A helical minibinder against a PTS sugar transporter subunit IIA

The target is a PTS sugar transporter subunit IIA from Mammaliicoccus, and the sequence shown may be only one domain of it. Proteins of this family pass along a phosphate group that bacteria use to power and control sugar uptake.

Target sequence: MELKTKLNNKDDLLKFLNTQLKKRDLIHSGFIDSVEEREQHASTAYGNLVAIPHPVMPLAKQTFIYMITMEKPIAWDDKEVQIVFCLGLKKNTTINLEKMYQNLTDIINDYTKVLKLIEADTEEQFHKVFSP

The binder is a minibinder of 72 residues, built mostly from helices.

Starting design: SKEFRKALLKIFKEQAKAGLRILEKKGFLDEENEDVKELREIAEDDEVAEKILESFGILPPLKLYYKVIQSN

A model of the two together, with the target as the first chain:
Amino acid sequence: MELKTKLNNKDDLLKFLNTQLKKRDLIHSGFIDSVEEREQHASTAYGNLVAIPHPVMPLAKQTFIYMITMEKPIAWDDKEVQIVFCLGLKKNTTINLEKMYQNLTDIINDYTKVLKLIEADTEEQFHKVFSP
Amino acid sequence: SKEFRKALLKIFKEQAKAGLRILEKKGFLDEENEDVKELREIAEDDEVAEKILESFGILPPLKLYYKVIQSN
């Protein structure tokens, strides 16, 4: 995860995301292009400063949620975003994803939790809110 | 507020519409698939969409979309 980054806009965030995911060997080629394709159909900014960029196809080498917080809100289409949950799914995963979706839902619906995540200075602080 | 809920419902329905457009483009739009049917209901029926949004939050279109993709 990347906390309190100094990213200035959506395009810079997506480039940074691509670089970090490649560095960690989490994605197959074409992942970020597939994320950009998804964004063209409808924004993945969900309100409450949250975005969940994800590709149209399962192009992750393993299932992950990659978290980025920004020092300041950035413009993301018609909304502001300060926390990003990039979702990557492995093709043909057998993992039951219901708990993952429920946890994200609980966070998106609770603006107090969103603010606590944005304010976290360490991964430990972040996970205390995200994965209590 | 009524305006906030209307805006949130609009986002919710647009996510379902985006999922359906992508599934059609990929050739995976099977109208007999139960997940596709639910995406269609969210996209086209405000009353159904509002009930689902209230009960399950904003992520069902994302979840349903990937269920269809993973089954193909």

The site combines several kinds of surface. Target helices supply E37, R38, H41, E98, Y101, L104, T105, I108 and N109, strands supply K79 and L87, and loops supply a long run from A42 to P58 and a shorter one from L89 to T93. Charged residues therefore sit close to oily and aromatic ones, and stretches of exposed backbone offer hydrogen bonds. The binder meets this surface with its first helix, its last helix (helix 4) and the loop just before that last helix. Each design below is made from the best design so far and replaces it only if it is predicted to bind better. Structures and outcomes alike are computed, and no experiment has tested any of them.

The first design tries L62→Y, in the last helix, and binding to the target drops, per the model. L62 sits against the target's H54, L87 and Y101. Y62 keeps H54 and L87 but exchanges Y101 for L89. Nearby, the binder's L59 loses Y46, Y66 loses H54, and Y65 loses its hydrogen bond to the backbone of V56. A likely reason is size: the larger tyrosine seems to disturb its neighbors more than its own contacts repay.

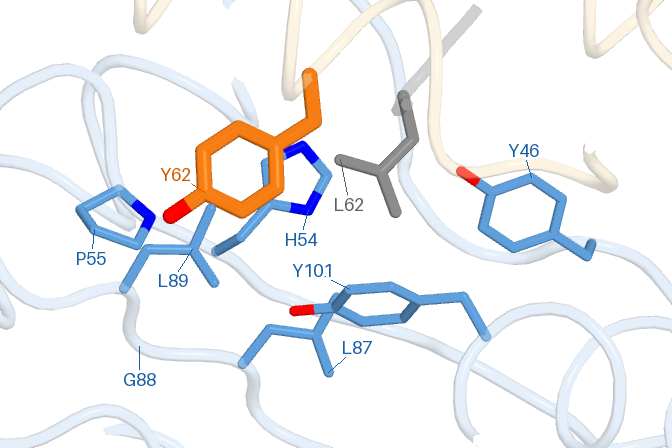
L62→Y in close-up, with the old side chain in gray, the new one in orange and target residues, including H54, L87, L89 and Y101, in blue. Dashes in these pictures mark polar contacts in a single prediction; only those that persist from model to model count as bonds in the text.

The Q15→N mutation, in the first helix, is predicted to be neutral for binding, so the best design so far stays as it is. Q15 hydrogen-bonds to the target's R38 and Y46 and to the backbone of S43, and also lies against Y46. The shorter N15 keeps only the hydrogen bond to R38. The lost contacts apparently contribute little to the prediction.

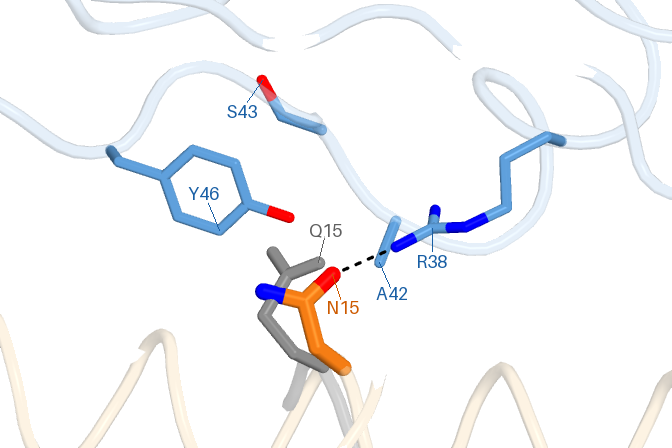
Q15→N in close-up, with the target's R38, A42, S43 and Y46.

Predicted affinity for the target following K26→Y, near the end of the first helix, increases relative to the best design so far. K26 only rests against the target's M57. Y26 instead hydrogen-bonds to E37 and lies against both E37 and V56. Tyrosine can offer a polar hydroxyl and an aromatic ring at once, which plausibly suits a spot where an acidic residue and an oily one sit together. This mutation is carried forward, and every later design contains Y26.

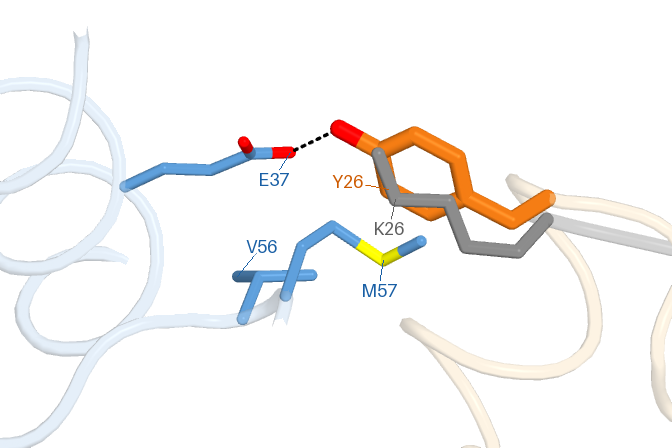
K26→Y in close-up, with the target's E37, V56 and M57.

With K63→W and Y66→L together, both in the last helix, predicted binding weakens greatly. K63 forms a salt bridge with the target's E98 and lies along Y101; W63 keeps only Y101. Y66 touches H54, L87 and L89 and hydrogen-bonds to the backbone of P55, while L66 keeps only H54 and L89. The binder's Y65 also turns from the backbone of V56 to R38 and H54, and L62 loses L87 and Y101. Neither tryptophan nor leucine can replace the lost polar contacts, but the pair does not show which loss costs more.

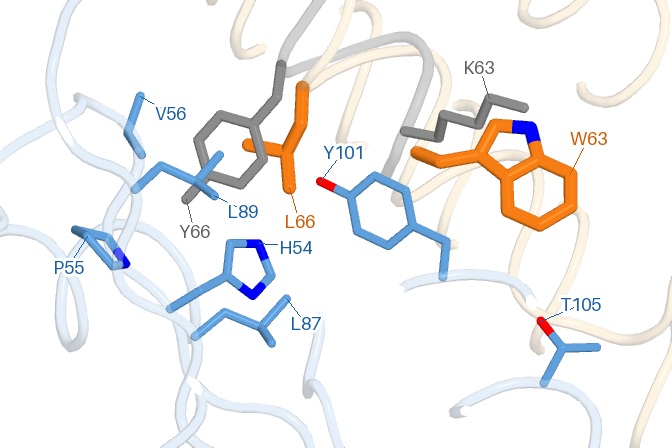
K63→W and Y66→L in close-up, with target residues including H54, P55, L87, L89 and Y101.

Binding to the target is examined next for Q15→E with K63→R, one mutation in each of the two contacting helices, and the predicted result is a large loss relative to the best design so far. On paper both look conservative. E15 forms a salt bridge with the target's R38 and still touches Y46, and R63 keeps both the salt bridge with E98 and the contact with Y101. E15 does lose its hydrogen bonds to Y46 and the S43 backbone, but Q15→N lost those too without a predicted penalty. L59 also loses Y46, and L62 loses L87. The contacts do not fully explain the size of the drop, and the two mutations cannot be separated.

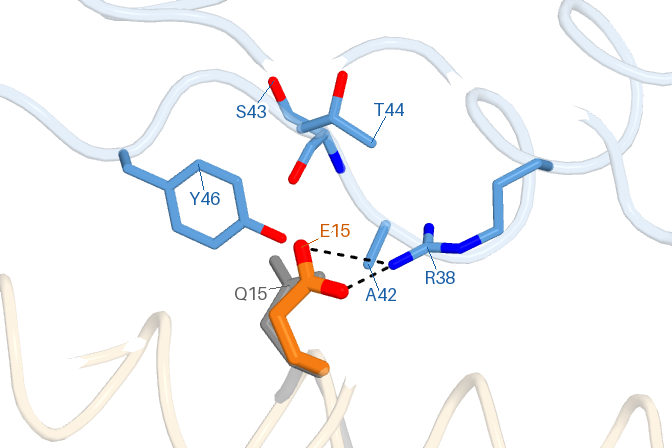
Q15→E in close-up, with the target's R38, A42, S43, T44 and Y46.

Swapping in Q15→N and Y65→A together leaves what is predicted to be a much weaker binder of the target. N15 again keeps only its hydrogen bond to R38. In the last helix, Y65 hydrogen-bonds to the backbone of the target's V56, and A65 has no lasting contact at all. Since Q15→N alone was predicted neutral, although on the earlier K26 design, suspicion falls on Y65→A. Alanine has no polar group with which to replace that hydrogen bond.

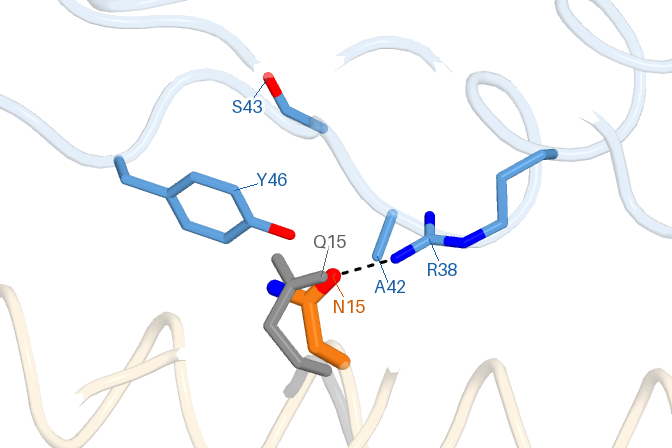
Q15→N in close-up, with the target's R38, A42, S43 and Y46.

Next, Y65→K and Q70→A are tried together in the last helix, and binding to the target drops sharply, per the model. Y65 normally holds the backbone of V56, and Q70 hydrogen-bonds to the backbones of K90 and N92. For the new design the model gives no reliable placement of the binder, so its contacts cannot be read. Alanine at 70 certainly lacks the side-chain amide that made those bonds, but the loss cannot be divided between the two mutations.

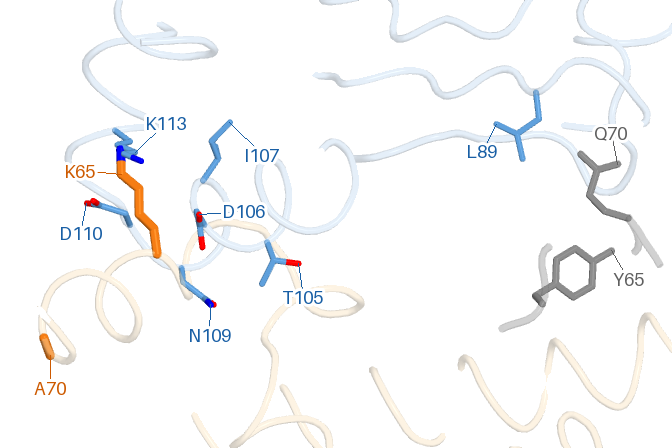
Q70→A and Y65→K in close-up, laid onto the earlier design's pose, with target residues including L89, N109 and K113.

The G57→N mutation, in the loop before the last helix, combined with Y65→L, is predicted to hurt binding badly. G57 has only a marginal contact with the target's T105, and N57 is no different. Y65 gives up its hydrogen bond to the V56 backbone, and L65 finds no lasting contact in exchange. The backbone of F56 gains a hydrogen bond to N109, while L62 loses L87. The missing hydroxyl at 65 is a reasonable suspect, since leucine cannot hydrogen-bond through its side chain, but G57→N was never tested alone.

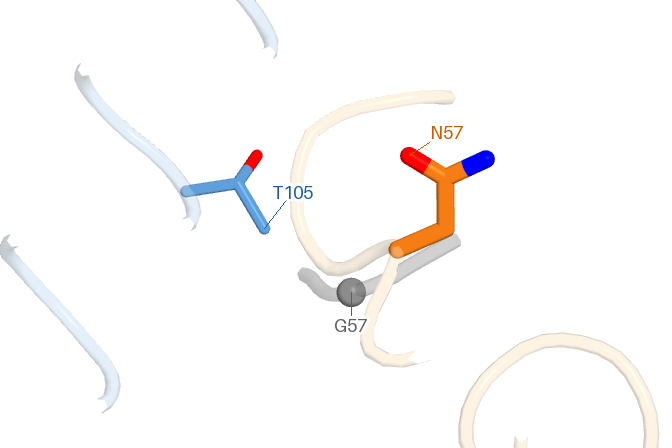
G57→N in close-up, with the target's T105.

Predicted affinity following G19→W, in the middle of the first helix, decreases greatly against the best design so far. G19 has no lasting contact with the target. W19 gains plenty, lying against R38, H54 and V56, and F4 picks up G47, I108 and N109. Yet I11 loses K79, Y26 loses its contact with the side of E37, and L59 loses Y46. The likeliest reading is bulk: a glycine position offers little room for a large ring, and new contacts do not make up for the disturbance.

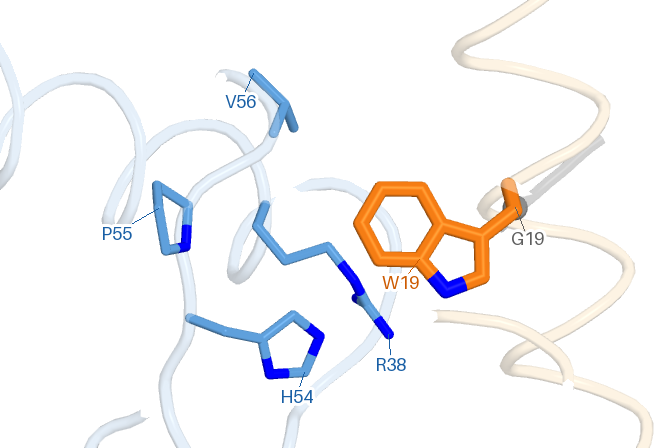
G19→W in close-up, with the target's R38, H54, P55 and V56.

With K63→R and I69→D, both in the last helix, predicted binding weakens greatly. K63 pairs with the target's E98 and lies along Y101, while I69 sits against M57 and P58. The model does not place this design reliably, so no new contacts can be described. Putting a charged aspartate where an oily side chain met M57 and P58 is an unfavorable exchange in principle, though the arginine may share the blame.

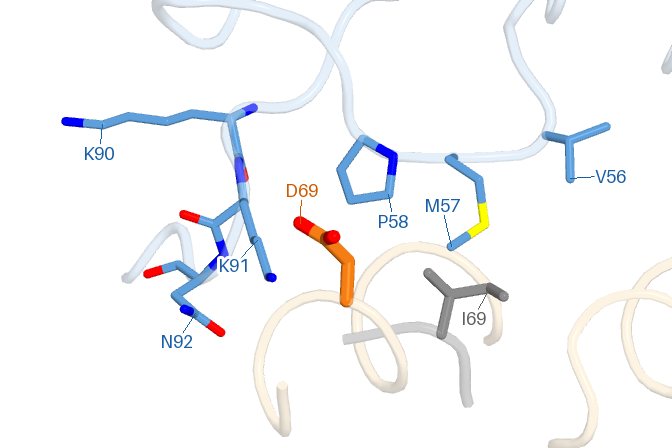
I69→D in close-up, laid onto the earlier design's pose, with target residues including M57, P58, K90 and N92.

Binding to the target is examined next for I58→P, in the loop leading into the last helix, and the predicted result is parity with the best design so far. I58 touches the target's Y46 and I108. P58 keeps both and adds T105, while the binder's F4 gains G47. Both side chains are nonpolar, which probably explains why the exchange is tolerated. The gain in contacts brings no predicted benefit, and I58 stays.

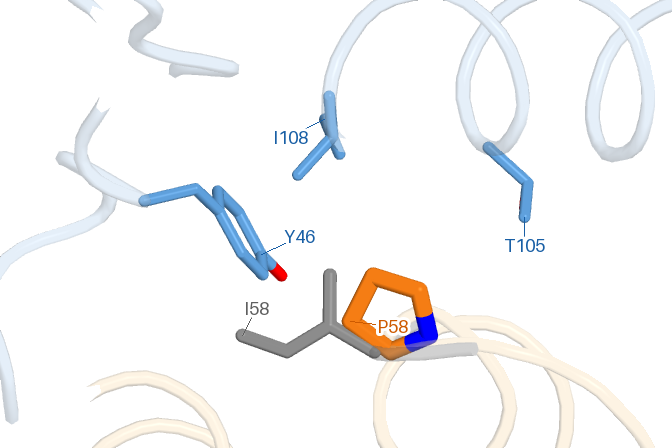
I58→P in close-up, with the target's Y46, T105 and I108.

Swapping in Y66→M, in the last helix, leaves a weaker binder of the target, by prediction. Y66 reaches H54, L87 and L89 and hydrogen-bonds to the backbone of P55; M66 keeps only L89. Y65 again leaves the V56 backbone for R38 and H54, L62 loses L87, and I69 loses P58. Methionine is oily enough for L89 but has neither ring nor hydroxyl, which plausibly accounts for the loss. Here the mutation stands alone, so the effect belongs to position 66.

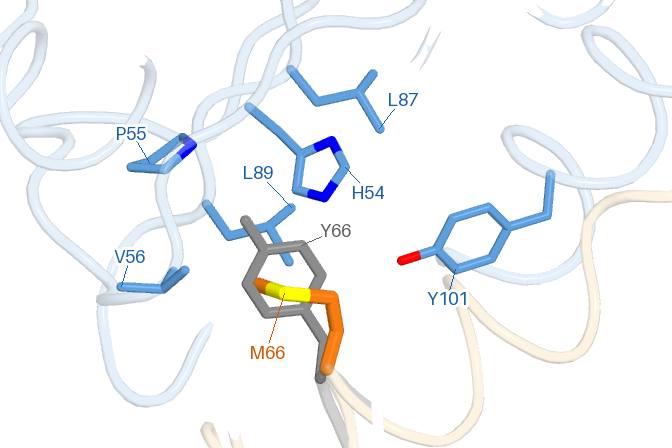
Y66→M in close-up, with target residues including H54, P55, L87, L89 and Y101.

A18→L is tried in the first helix, and binding to the target drops sharply, per the model. A18 sits against the target's H41, and L18 does the same. The damage appears around it: I11 loses K79, R21 loses its hydrogen bond to the backbone of H41, and I22 loses V56. The larger leucine probably crowds a close approach between helix and target.

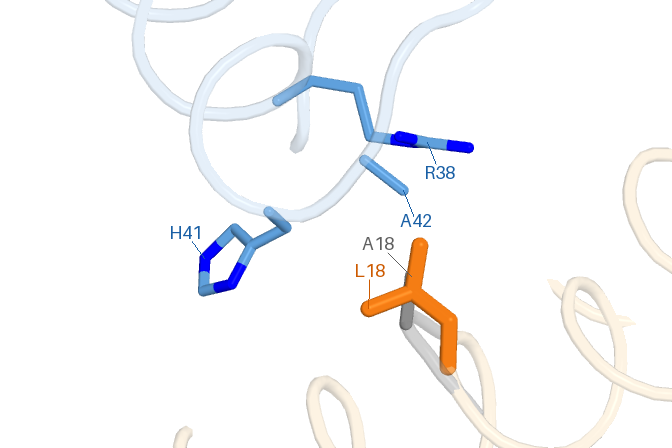
A18→L in close-up, with the target's R38, H41 and A42.

The A18→L mutation combined with Y65→Q is likewise predicted to hurt binding badly. L18 now touches R38 as well as H41, and Q65 keeps the hydrogen bond to the backbone of V56. The binder as a whole shifts on the target, however. F4 gains G47, I108 and N109, while I11 loses K79, Q15 loses the S43 backbone and R21 loses the H41 backbone. A18→L alone already brings a large predicted loss, so this design says little about glutamine at 65.

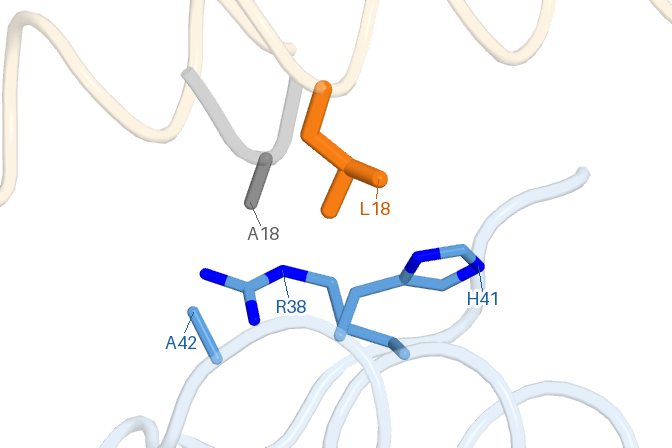
A18→L, from the design that also carries Y65→Q, in close-up with the target's R38, H41 and A42.

Predicted affinity following R21→N and I22→S, neighbors in the first helix, decreases greatly against the best design so far. R21 hydrogen-bonds to the backbone of the target's H41, and I22 lies against H41 and V56. N21 and S22 are left with only marginal contact with those same residues. Both replacements are shorter, and serine is also polar where isoleucine was oily, so lost reach and lost oily surface may both matter. Their shares cannot be told apart.

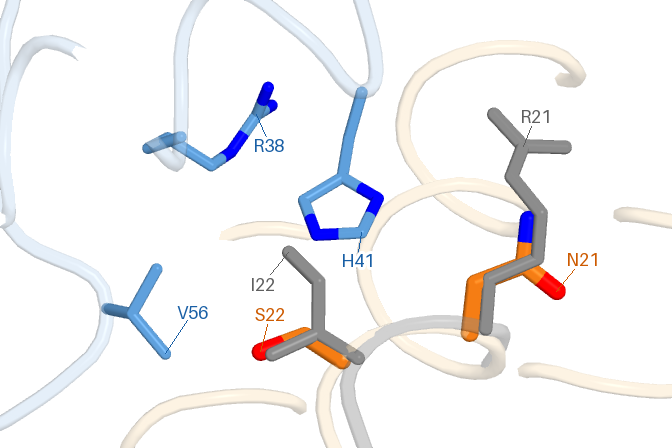
I22→S and R21→N in close-up, with the target's R38, H41 and V56.

With L62→I and I69→K, both in the last helix, predicted binding weakens greatly. L62 touches H54, L87 and Y101, and I69 touches M57 and P58. Once more the model finds no dependable placement, so the new contacts are unknown. Isoleucine is as oily as leucine, whereas lysine brings a charge to an oily spot. That makes I69→K the more obvious suspect, but nothing here isolates it.

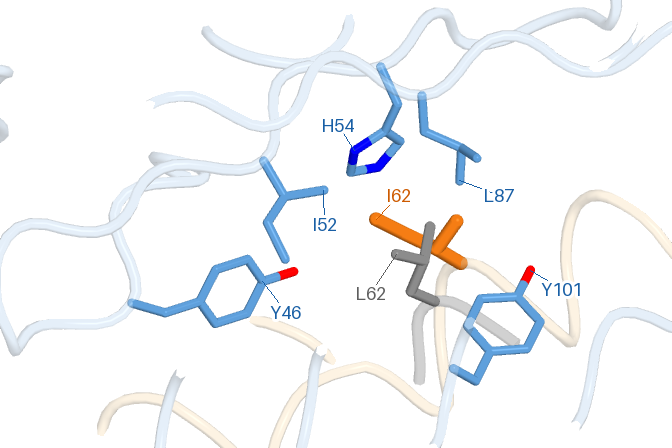
L62→I in close-up, laid onto the earlier design's pose, with target residues including H54, L87 and Y101.

Binding to the target is examined next for P60→A, at the start of the last helix, with N72→Q, at the chain's end, and the predicted result is a gain over the best design so far. None of the four side chains, old or new, has a lasting contact with the target. The one recorded change is a loss, L62 letting go of L87. The contacts therefore do not explain the gain, and neither mutation can claim it alone. Both are carried forward.

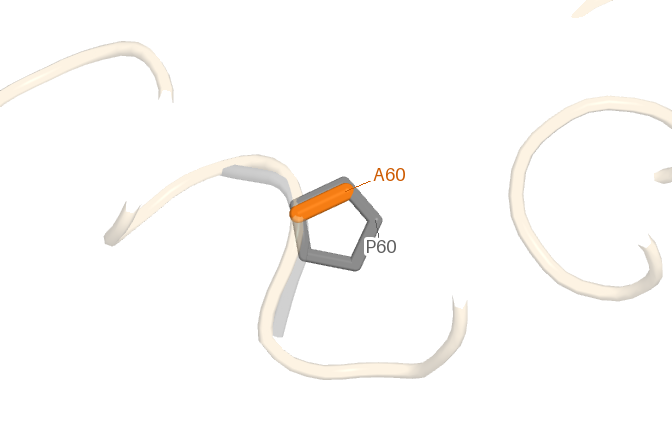
P60→A in close-up; no target residue is close enough to be drawn.

Swapping in R5→Q, early in the first helix, leaves an equally good binder of the target, by prediction. Neither R5 nor Q5 has a lasting contact with the target, which fits a neutral result. The change removes a positive charge, apparently without consequence, and R5 is kept.

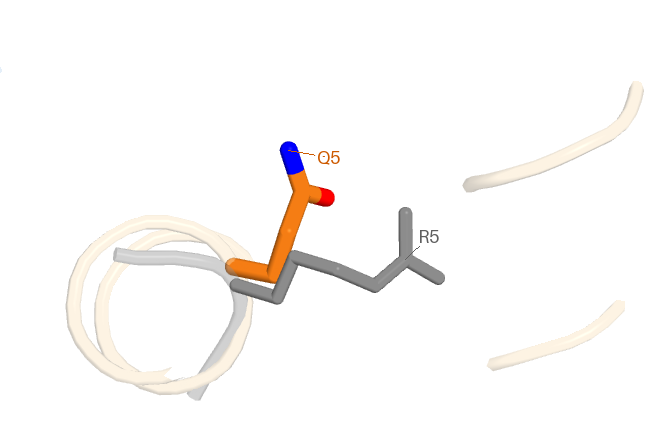
R5→Q in close-up; no target residue is close enough to be drawn.

G19→W is tried again, now on the design carrying A60 and Q72, and binding to the target drops sharply, per the model. W19 lies against R38, H54 and V56 as before. This time the losses fall in the last helix: Y66 loses H54, I69 loses M57, and Q70 loses its hydrogen bond to the backbone of K90. The bulk of tryptophan again seems the likely cause.

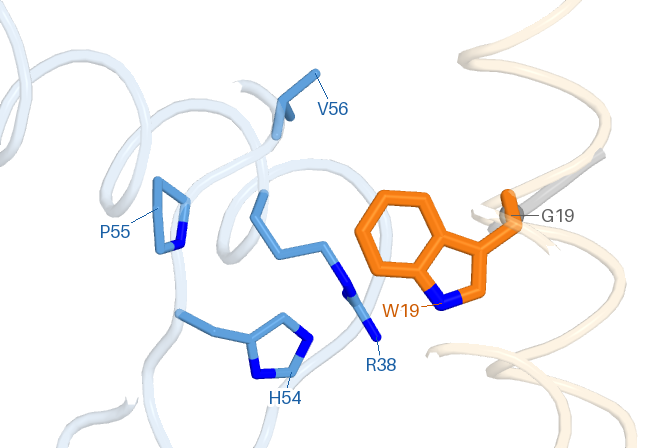
G19→W, on the later design, in close-up with the target's R38, H54, P55 and V56.

The overall best is the design with K26→Y, P60→A and N72→Q. It is predicted to bind far better than the starting design, and its computed interface is a confident one.

Final design: SKEFRKALLKIFKEQAKAGLRILEKYGFLDEENEDVKELREIAEDDEVAEKILESFGILAPLKLYYKVIQSQ

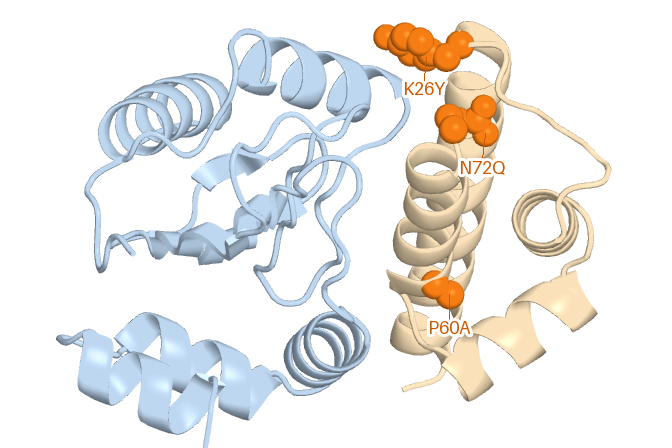
The whole final complex, with the target in pale blue, the binder in pale orange and the side chains that differ from the start as orange spheres.

Taken together, the predictions favor a binder that lays two helices across this site and respects how closely they sit. On the first helix, small residues are favored at 18 and 19: leucine at 18 and tryptophan at 19 both bring large predicted losses, even where contacts are gained. Tyrosine is favored over lysine at 26, where it meets the target's E37 and V56, beside the salt bridge from the binder's K25 to E37. R21 and I22 are best left alone as a pair, one bonding to the backbone of H41 and the other covering H41 and V56. Position 15 accepts asparagine as well as glutamine; glutamate is doubtful, having been seen only beside K63→R.

On the last helix, position 66 calls for tyrosine, whose ring and hydroxyl serve H54, L87, L89 and the backbone of P55. Tyrosine at 65 also looks important for its bond to the V56 backbone, with the case against alanine stronger than that against lysine, leucine or glutamine. Leucine is favored over tyrosine at 62, while isoleucine remains unresolved. An oily residue at 69, facing M57 and P58, and lysine at 63, facing E98 and Y101, are sensible to keep, though their replacements were tested only in pairs. The same caution applies to Q70 and its bonds to the backbones of K90 and N92. The loop residue at 58 can be isoleucine or proline.

What to avoid, then, is bulk where the helix sits close, charge where the target is oily, and the loss of side chains that bond to its exposed backbone. A larger number of contacts is not a reliable guide by itself, and residues away from the interface, such as 60 and 72, may still matter for reasons the contacts do not show.